# Side-chain preferences of a minibinder at the surface of a TlpA family reductase

A tryptophan immediately ahead of the Cys-Ile-Pro-Cys motif marks the site examined here, on a TlpA family protein disulfide reductase from Taibaiella. The binder is a helical protein of 64 residues. All structures and binding effects described here come from computation and are not experimental findings.

Target sequence: MKKLCFLVFVFSLLAAGSSRAQNIASYAADDLNKRTSGKDTIYIVNFWATWCIPCVKELPAFNKVQEAYKDRPVKVILVSFDFKEQYPDKLSAWVRKKQLKPEVAWFNETNPTLYIPKLAPEWEGGLPATILINNTTGERLVKAKEITFEELKTWIDKQL

Starting binder sequence: MTEREMFKYLFKLGEDDLKEYFGDDFTQEEFEELENMAYYSYRKKAEKNPELRKELLRKYEEAR

This is the structural model for those sequences.
């Protein structure tokens, strides 16, 4: 029956956790392309939404990548296609509740004829989709289906 | 009736299922956003597989 002392420790954890998880950037296609243009980093870009059941099922694999490669030049970005009404507050709350570790961004364009050719002309549209980008070699790998941690590891290790 | 219009007609037949999935606050703007993405995907696939265009026409004729 010592539940009241619990509030003091929860205060410290809330203060530590709230400063990063609630700040989700809004990207157009050009912003995302600029964000992923570094030559010294392998980018893993995942297109998802909270309403996309197979997208949500694969998200733990990206948490595992973020942890497994945290000391390597590998950057995971989870790009949400959630509706405008979910951004930023509902999306931020969802990301925090699910404890997503990688960077999350919200995609702010709605016309696929305009944005898909800029992002990945091979992408037929649809979620989930994942892109590996190595700007040093020019390598790009695209999977417009669910992807496993093992597949991601295989892709990344070939670039390192 | 164009291919674009036939696709939108067929997609709209599922509108009640989408409203059930997303809830009562699902908007026409959100519906159109999903439809646009679905049509883009259909077009890209149909470029590689012309049978999909025949299937679209067949489904439209059956539903109208």
């Amino acid at each position: 029956m010592k539940k009241l002392c619990f509030l003091v420790f929860v205060f410290s954890l809330l203060a530590a956790g709230s400063s990063r998880a609630q700040n989700i950037a809004s990207y157009a296609a050009d912003d995302l392309n600029k964000r992923t243009s570094g030559k010294d980093t392998i980018y893993i870009v995942n297109f998802w939404a909270t309403w996309c059941i197979p997208c949500v099922k694969e998200l733990p694999a990206f948490n595992k990548v973020q942890e497994a490669y945290k000391d390597r030049p590998v950057k995971v970005i989870l790009v949400s296609f959630d509706f405008k009404e979910q951004y930023p507050d509902k999306l931020s709350a969802w990301v925090r509740k699910k404890q997503l570790k990688p960077e999350v961004a919200w995609f702010n364009e709605t016309n696929p004829t305009l944005y898909i050719p800029k992002l990945a002309p091979e992408w037929e549209g649809g979620l989930p989709a994942t892109i590996l980008i190595n700007n040093t070699t020019g390598e790009r790998l695209v999977k417009a289906k669910e992807i496993t941690f093992e597949e991601l590891k295989t892709w990344i290790d070939k670039q390192l | 009736m164009t291919e674009r219009e036939m696709f939108k007609y067929l997609f709209k037949l599922g509108e009640d299922d989408l409203k059930e999935y997303f809830g009562d606050d699902f908007t026409q703007e959100e519906f159109e956003e999903l439809e646009n993405m679905a049509y883009y995907s259909y077009r890209k696939k149909a470029e590689k597989n012309p049978e999909l265009r025949k299937e679209l026409l067949r489904k439209y004729e059956e539903a109208r």

The target's Trp51 and Phe83 form an aromatic patch, against which the binder sets Phe22 of helix 1 and Leu34 of helix 2. Helix 2 continues past the target's Thr110, Pro112, Thr113 and Ile116 to a loop carrying Glu124. Each candidate is made from, and compared with, the best design so far, called the reference. Mutated residues always belong to the binder.

## The rim around Phe83 and Lys90

The first candidate changes Tyr21 to Met in helix 1 and Glu30 to Ser in helix 2. Per the model, binding moves upward, and this candidate becomes the reference. Position 21 gives up its hydrogen bond to the backbone of the target's Trp51, while Ser30 keeps the contact with the target's Phe83 without placing a negative charge near its Glu85. The binder's Asp25 also gains a salt bridge to the target's Lys90. Relief of repulsion is a plausible contribution, although the two mutations are not tested separately.

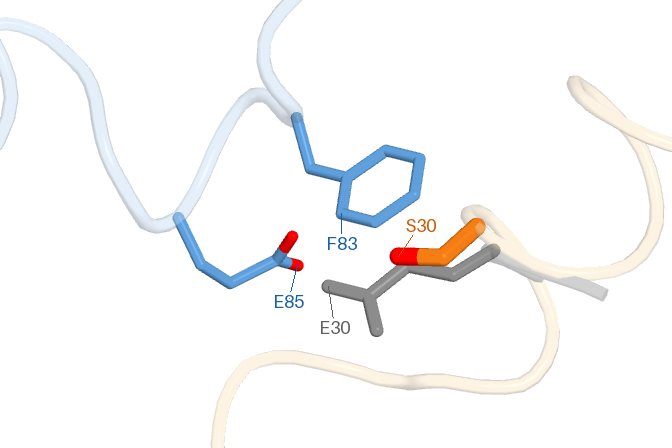
Glu30 to Ser near the target's Phe83 and Glu85, with the old side chain in gray, the new one in orange and target residues in blue. The close-ups each come from a single predicted structure, whose polar contacts are dashed; the text counts only contacts that most of the models share.

If Asp25, in the loop between helices 1 and 2, is changed to Thr, binding is expected to weaken. Aspartate rests against the target's Gln86 and Lys90 and pairs with the lysine's charge, whereas the neutral threonine only grazes them and Glu85. Loss of the salt bridge is the likely cost, and Asp25 stays.

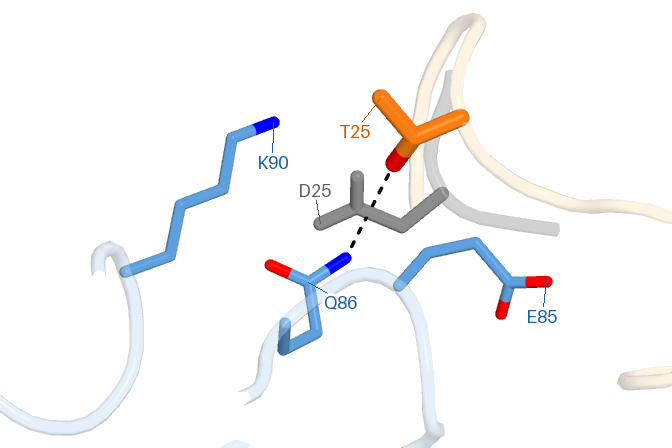
Asp25 to Thr beside the target's Glu85, Gln86 and Lys90.

## Helix 2 and the loop before it

For predicted binding, changing both Glu33 and Tyr40 to Ala in helix 2 is very harmful. In the reference, Glu33 touches the target's Thr110, and the Tyr40 ring spreads across Pro112, Thr113, Ile116 and Glu124. The model cannot place the double mutant reliably. A methyl group would leave much of the ring's footprint uncovered, but the loss cannot be assigned to Tyr40 alone.

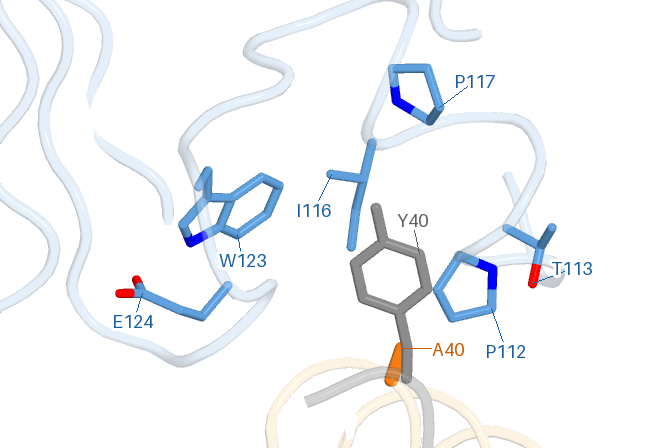
Tyr40 to Ala with the target's Pro112, Thr113, Ile116 and Glu124.

Changing Ser41 to Gln and Lys45 to Phe, farther along helix 2, appears to impair modelled binding severely. Ser41 hydrogen-bonds to the backbone of the target's Glu124, a residue that Lys45 only brushes, and the mutant has no dependable docking. Glutamine may be too long for so close an approach, or the phenylalanine may be poorly suited to an acidic neighbour.

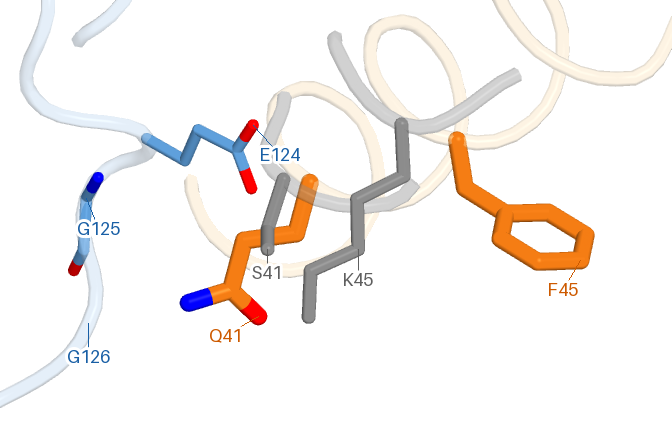
Ser41 to Gln and Lys45 to Phe near the target's Glu124, Gly125 and Gly126.

With the loop residue Asp25 changed to His, computed binding moves downward. Histidine hydrogen-bonds to the target's Lys90, but the salt bridge and the contact with Gln86 are gone, and a new contact between the binder's Met37 and the target's Leu127 does not compensate. Together with the threonine result, this suggests that the position needs a negative charge and that polarity alone is insufficient.

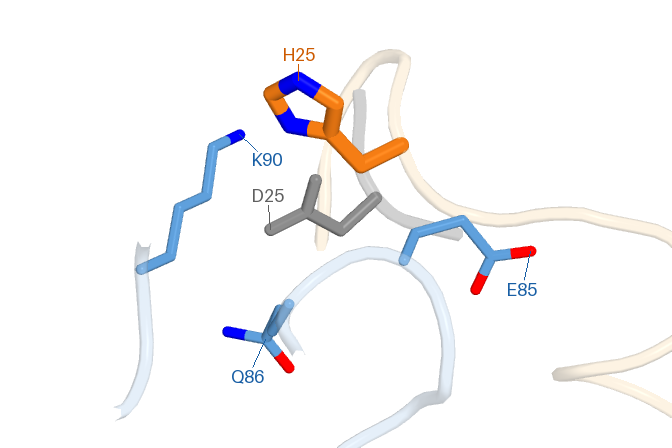
Asp25 to His beside the target's Glu85, Gln86 and Lys90.

If Ser30 to Asp, Met37 to Phe and Tyr40 to Ile are introduced together in helix 2, binding is predicted to weaken sharply. The original residues meet the target at Phe83, at Phe81 and Gly125, and around Pro112, respectively; the mutant's placement is uncertain. The mutations return an acid to the vicinity of Glu85, replace a flexible chain with a rigid ring, and shrink the side chain at position 40. Any of these could be responsible.

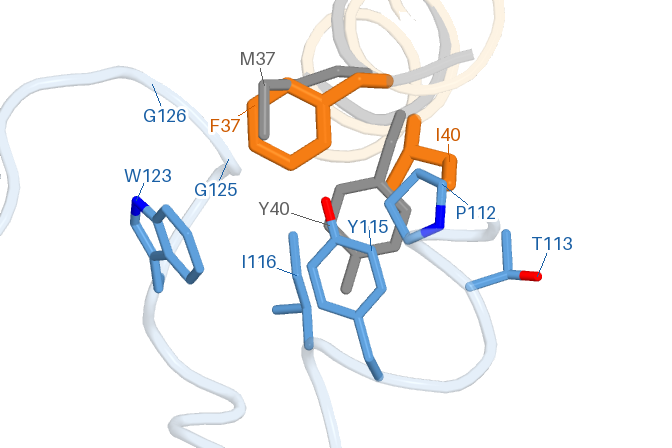
Met37 to Phe and Tyr40 to Ile, overlaid on the reference pose, near the target's Pro112, Thr113, Tyr115, Ile116 and Gly125.

## Contacts with Glu124 and Phe83

Changing Lys44 to Glu, late in helix 2, is highly detrimental to predicted binding. The lysine lies against the target's Glu124, and after the charge reversal the model finds no convincing arrangement of the complex. Repulsion between carboxylates is a natural inference, as is loss of the lysine's favourable charge and reach.

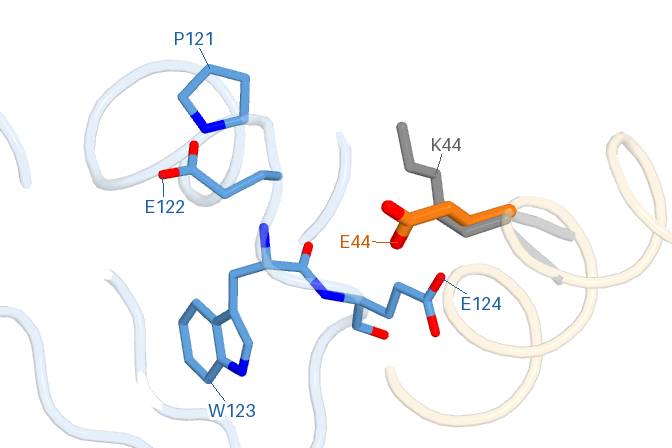
Lys44 to Glu, overlaid on the reference pose, by the target's Pro121, Glu122, Trp123 and Glu124.

Changing Ser30 to Lys, near the start of helix 2, appears to damage computed binding greatly. Serine sits against the target's Phe83, while the lysine mutant cannot be docked with confidence. A positive charge might seem to suit the nearby Glu85, but the result suggests that a small, neutral side chain fits better beside the ring. That reading also agrees with the glutamate and aspartate versions.

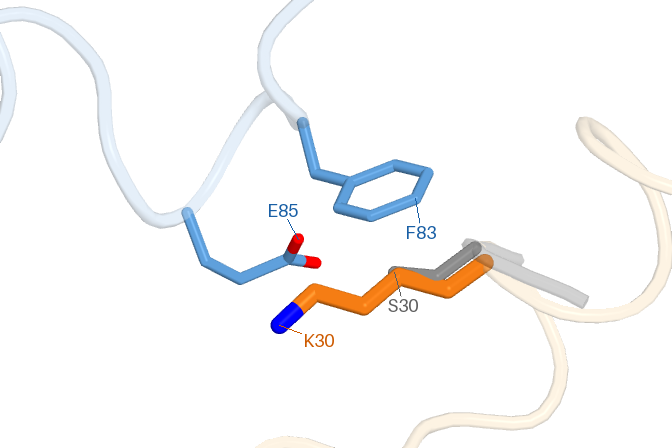
Ser30 to Lys near the target's Phe83 and Glu85.

Per the model, binding after changing Lys44 to Tyr in helix 2 falls steeply. No reliable bound structure emerges to replace the one in which lysine meets the target's Glu124. Because tyrosine is neutral, repulsion cannot be the whole explanation at this position; the slender, positively charged lysine probably makes a contribution of its own.

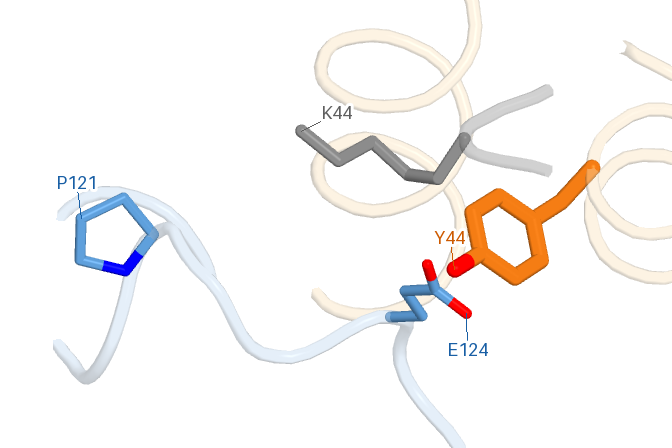
Lys44 to Tyr, overlaid on the reference pose, by the target's Pro121 and Glu124.

## The middle of the interface

If Met37, at the centre of helix 2, is shortened to Ala, binding is expected to decline. Methionine reaches the target's Phe81 and Gly125, whereas alanine makes only a glancing contact with Pro112. Elsewhere, the binder's Phe26 leaves the target's Phe83 and its Lys45 settles against Glu124. Alanine probably offers too little nonpolar surface to fill this space.

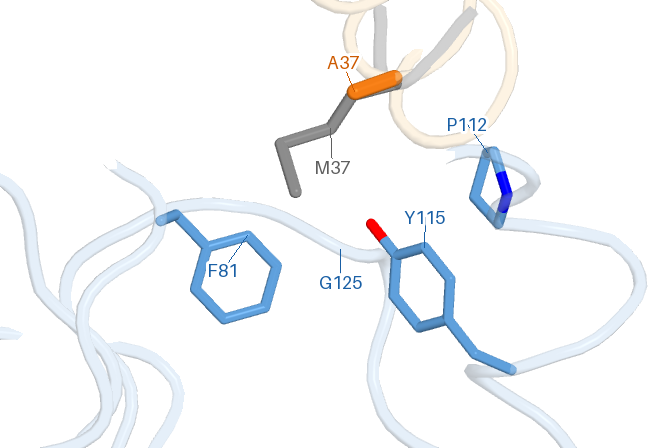
Met37 to Ala among the target's Phe81, Pro112, Tyr115 and Gly125.

Combining Asp25 to Asn in the loop with Met37 to His in helix 2 is strongly unfavourable for predicted binding. The model no longer settles on a complex. Asparagine lacks the charge that pairs with the target's Lys90, and histidine brings a polar ring to the space by Phe81 and Gly125. Both are plausible liabilities, and their shares are unresolved.

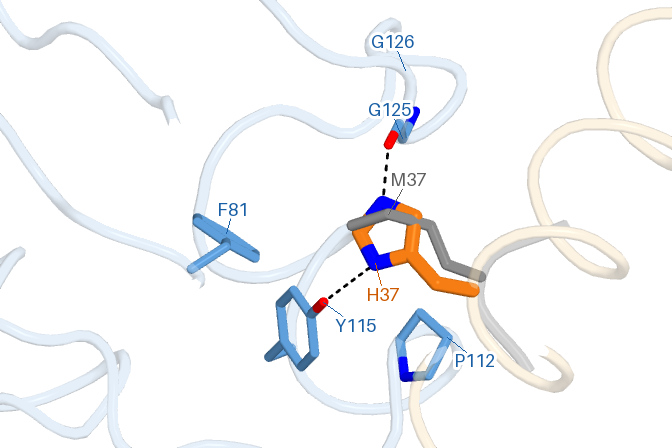
Met37 to His among the target's Phe81, Pro112, Tyr115, Gly125 and Gly126.

The pair Ser41 to Phe in helix 2 and Lys59 to Leu in helix 3 appears to reduce modelled binding drastically, leaving the docking undetermined. Lys59 has no lasting contact with the target, so suspicion falls on position 41, where a large ring replaces the hydroxyl bonded to the backbone of Glu124. Crowding would also fit the glutamine result, although an effect of Leu59 on the binder's fold is not excluded.

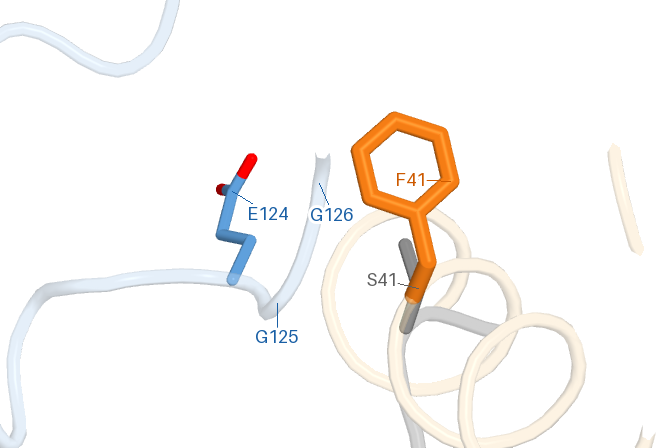
Ser41 to Phe near the target's Glu124, Gly125 and Gly126.

## The surface around Thr110 and Pro112

After Glu33 is changed to Gln in helix 2, predicted binding moves upward, and the mutation is carried forward. Glutamine retains the contact with the target's Thr110 and adds a hydrogen bond to the backbone of Phe81. The binder's Met37 now reaches the target's Leu127, while Ser41 loses its hydrogen bond to Glu124. An amide can donate a hydrogen bond where a carboxylate cannot, which may explain the gain at nearly constant size.

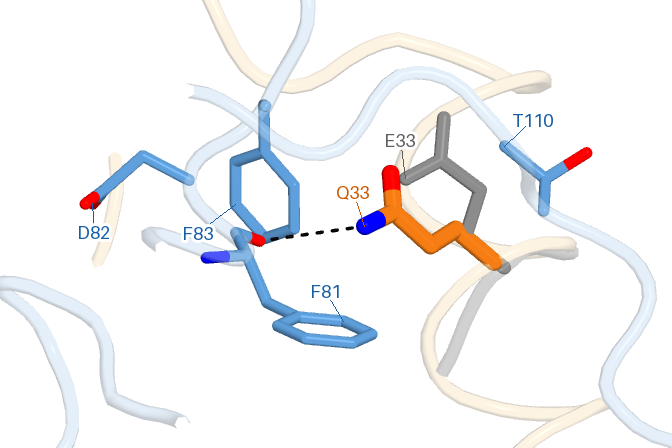
Glu33 to Gln with the target's Phe81, Asp82, Phe83 and Thr110.

If Asn36, one helical turn along, is changed to Ala, binding is expected to stay about the same. Alanine loses the hydrogen bond to the backbone of the target's Thr110 but still touches Pro112, suggesting that the bond adds little net benefit. The reference is unchanged.

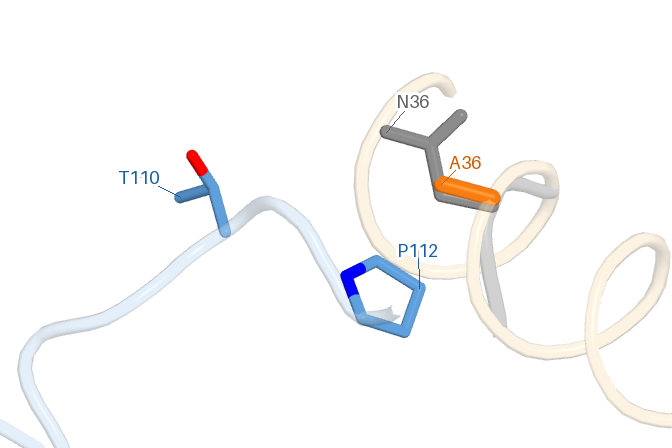
Asn36 to Ala beside the target's Thr110 and Pro112.

For computed binding, the combination of Phe22 to Val in helix 1 with Asn36 to Ala and Met37 to Val in helix 2 is beneficial, and all three enter the reference. The binder shifts on the target. Val22 still meets Trp51 and Phe83, Ala36 stays on Pro112, and Val37 exchanges Phe81 and Leu127 for Pro112 and Gly125.

In the new position, the binder's Met21 reaches Trp51, Ser41 rests on Glu124, and Lys44 hydrogen-bonds to the backbone of Pro121. Phe26 loses its contact with Phe83, and Gln33 its bond to Phe81. Since Ala36 alone makes little difference, the compact valines may be what allows a better seating, though neither is isolated.

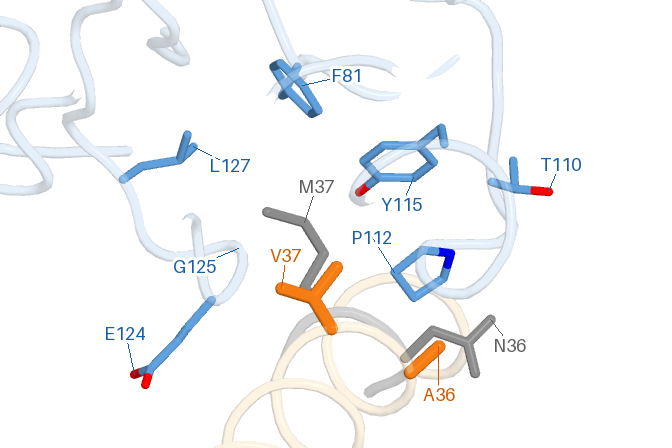
Met37 to Val and Asn36 to Ala near the target's Phe81, Thr110, Pro112, Gly125 and Leu127.

## The Pro121 loop and the aromatic patch

Changing Gln33 to Val and Lys44 to Arg in helix 2 appears to impair predicted binding markedly. Valine keeps the target's Thr110 but loses Phe83. Arginine retains the lysine's interactions with Pro121 and Glu124 and adds a hydrogen bond to the backbone of Trp123. The binder's Leu18 and Met21 gain contacts around the aromatic patch, while Ala36 parts from Pro112 and Val37 from Gly125. Looser central packing may outweigh the additions, but the contacts do not clearly account for so large a drop.

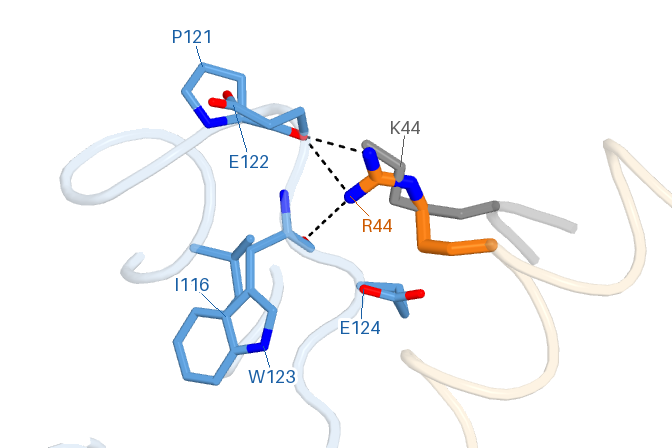
Lys44 to Arg with the target's Ile116, Pro121, Glu122, Trp123 and Glu124.

Per the model, changing Lys44 to Tyr in the current reference moves binding far downward. Here the lysine both bonds to the backbone of the target's Pro121 and lies along Glu124, and the tyrosine mutant again lacks a trustworthy placement. The preference for lysine thus persists after the binder's shift.

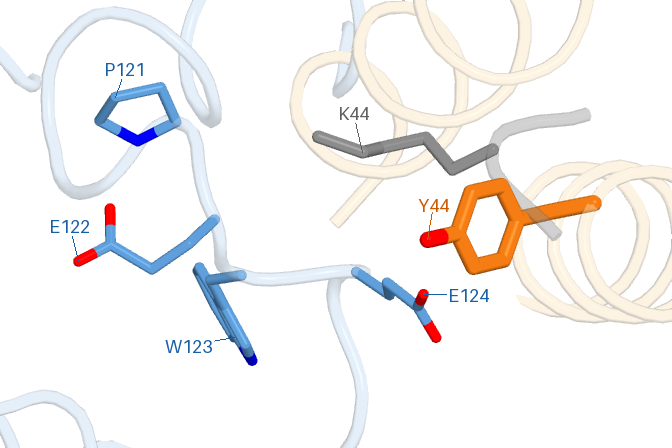
Lys44 to Tyr, overlaid on the reference pose, by the target's Pro121, Glu122, Trp123 and Glu124.

If Val22 to Pro in helix 1 is combined with Glu29 to Asp and Leu34 to Gly in helix 2, binding is expected to weaken greatly. Val22 and Leu34 cover the target's Trp51 and Phe83, and Glu29 forms a salt bridge with Lys84; the mutant's binding mode is unresolved. Proline and glycine both tend to destabilise helices, glycine removes a hydrophobic contact, and aspartate has less reach, so several causes are possible.

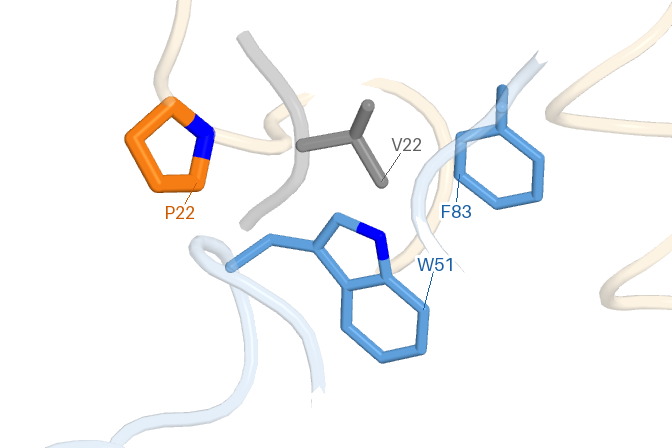
Val22 to Pro, overlaid on the reference pose, against the target's Trp51 and Phe83.

## The whole interface

The best design carries Tyr21 to Met, Phe22 to Val, Glu30 to Ser, Glu33 to Gln, Asn36 to Ala and Met37 to Val. Its predicted binding is far better than that of the starting binder, and its interface is modelled with confidence.

Final binder sequence: MTEREMFKYLFKLGEDDLKEMVGDDFTQESFEQLEAVAYYSYRKKAEKNPELRKELLRKYEEAR

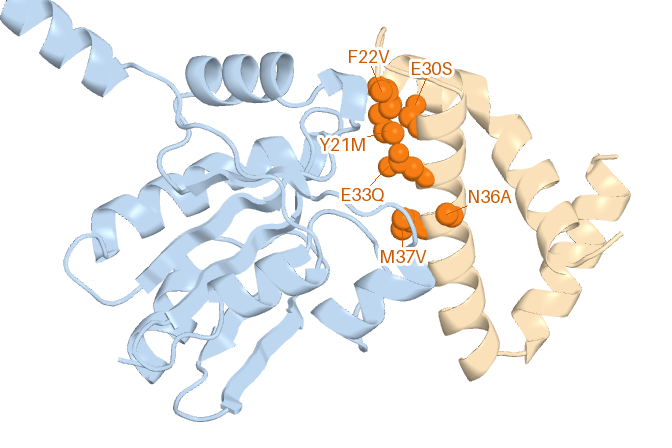
The final complex, with the target in pale blue, the binder in pale orange and side chains that differ from the start as orange spheres.

The predictions favour hydrophobic cover for the target's Trp51 and Phe83, supplied by the binder's Met21, Val22 and Leu34, with a small neutral residue at position 30 and glutamine at 33. Around the target's Pro112, they favour a compact aliphatic residue larger than alanine at 37, and alanine suffices at 36. The broad ring of Tyr40 and the small Ser41 appear worth keeping, although both are altered only in combinations.

At the edges, the model prefers complementary charges: the binder's Asp25 for the target's Lys90, and Lys44 for Glu124 and the Pro121 backbone. Glu29 also pairs with the target's Lys84, despite lying near Glu85. The predictions argue against neutralising position 25, placing a charge at 30, or putting an acid or aromatic ring at 44. More tentatively, they disfavour rings at 37, bulk at 41, and proline or glycine in the helices facing the aromatic patch.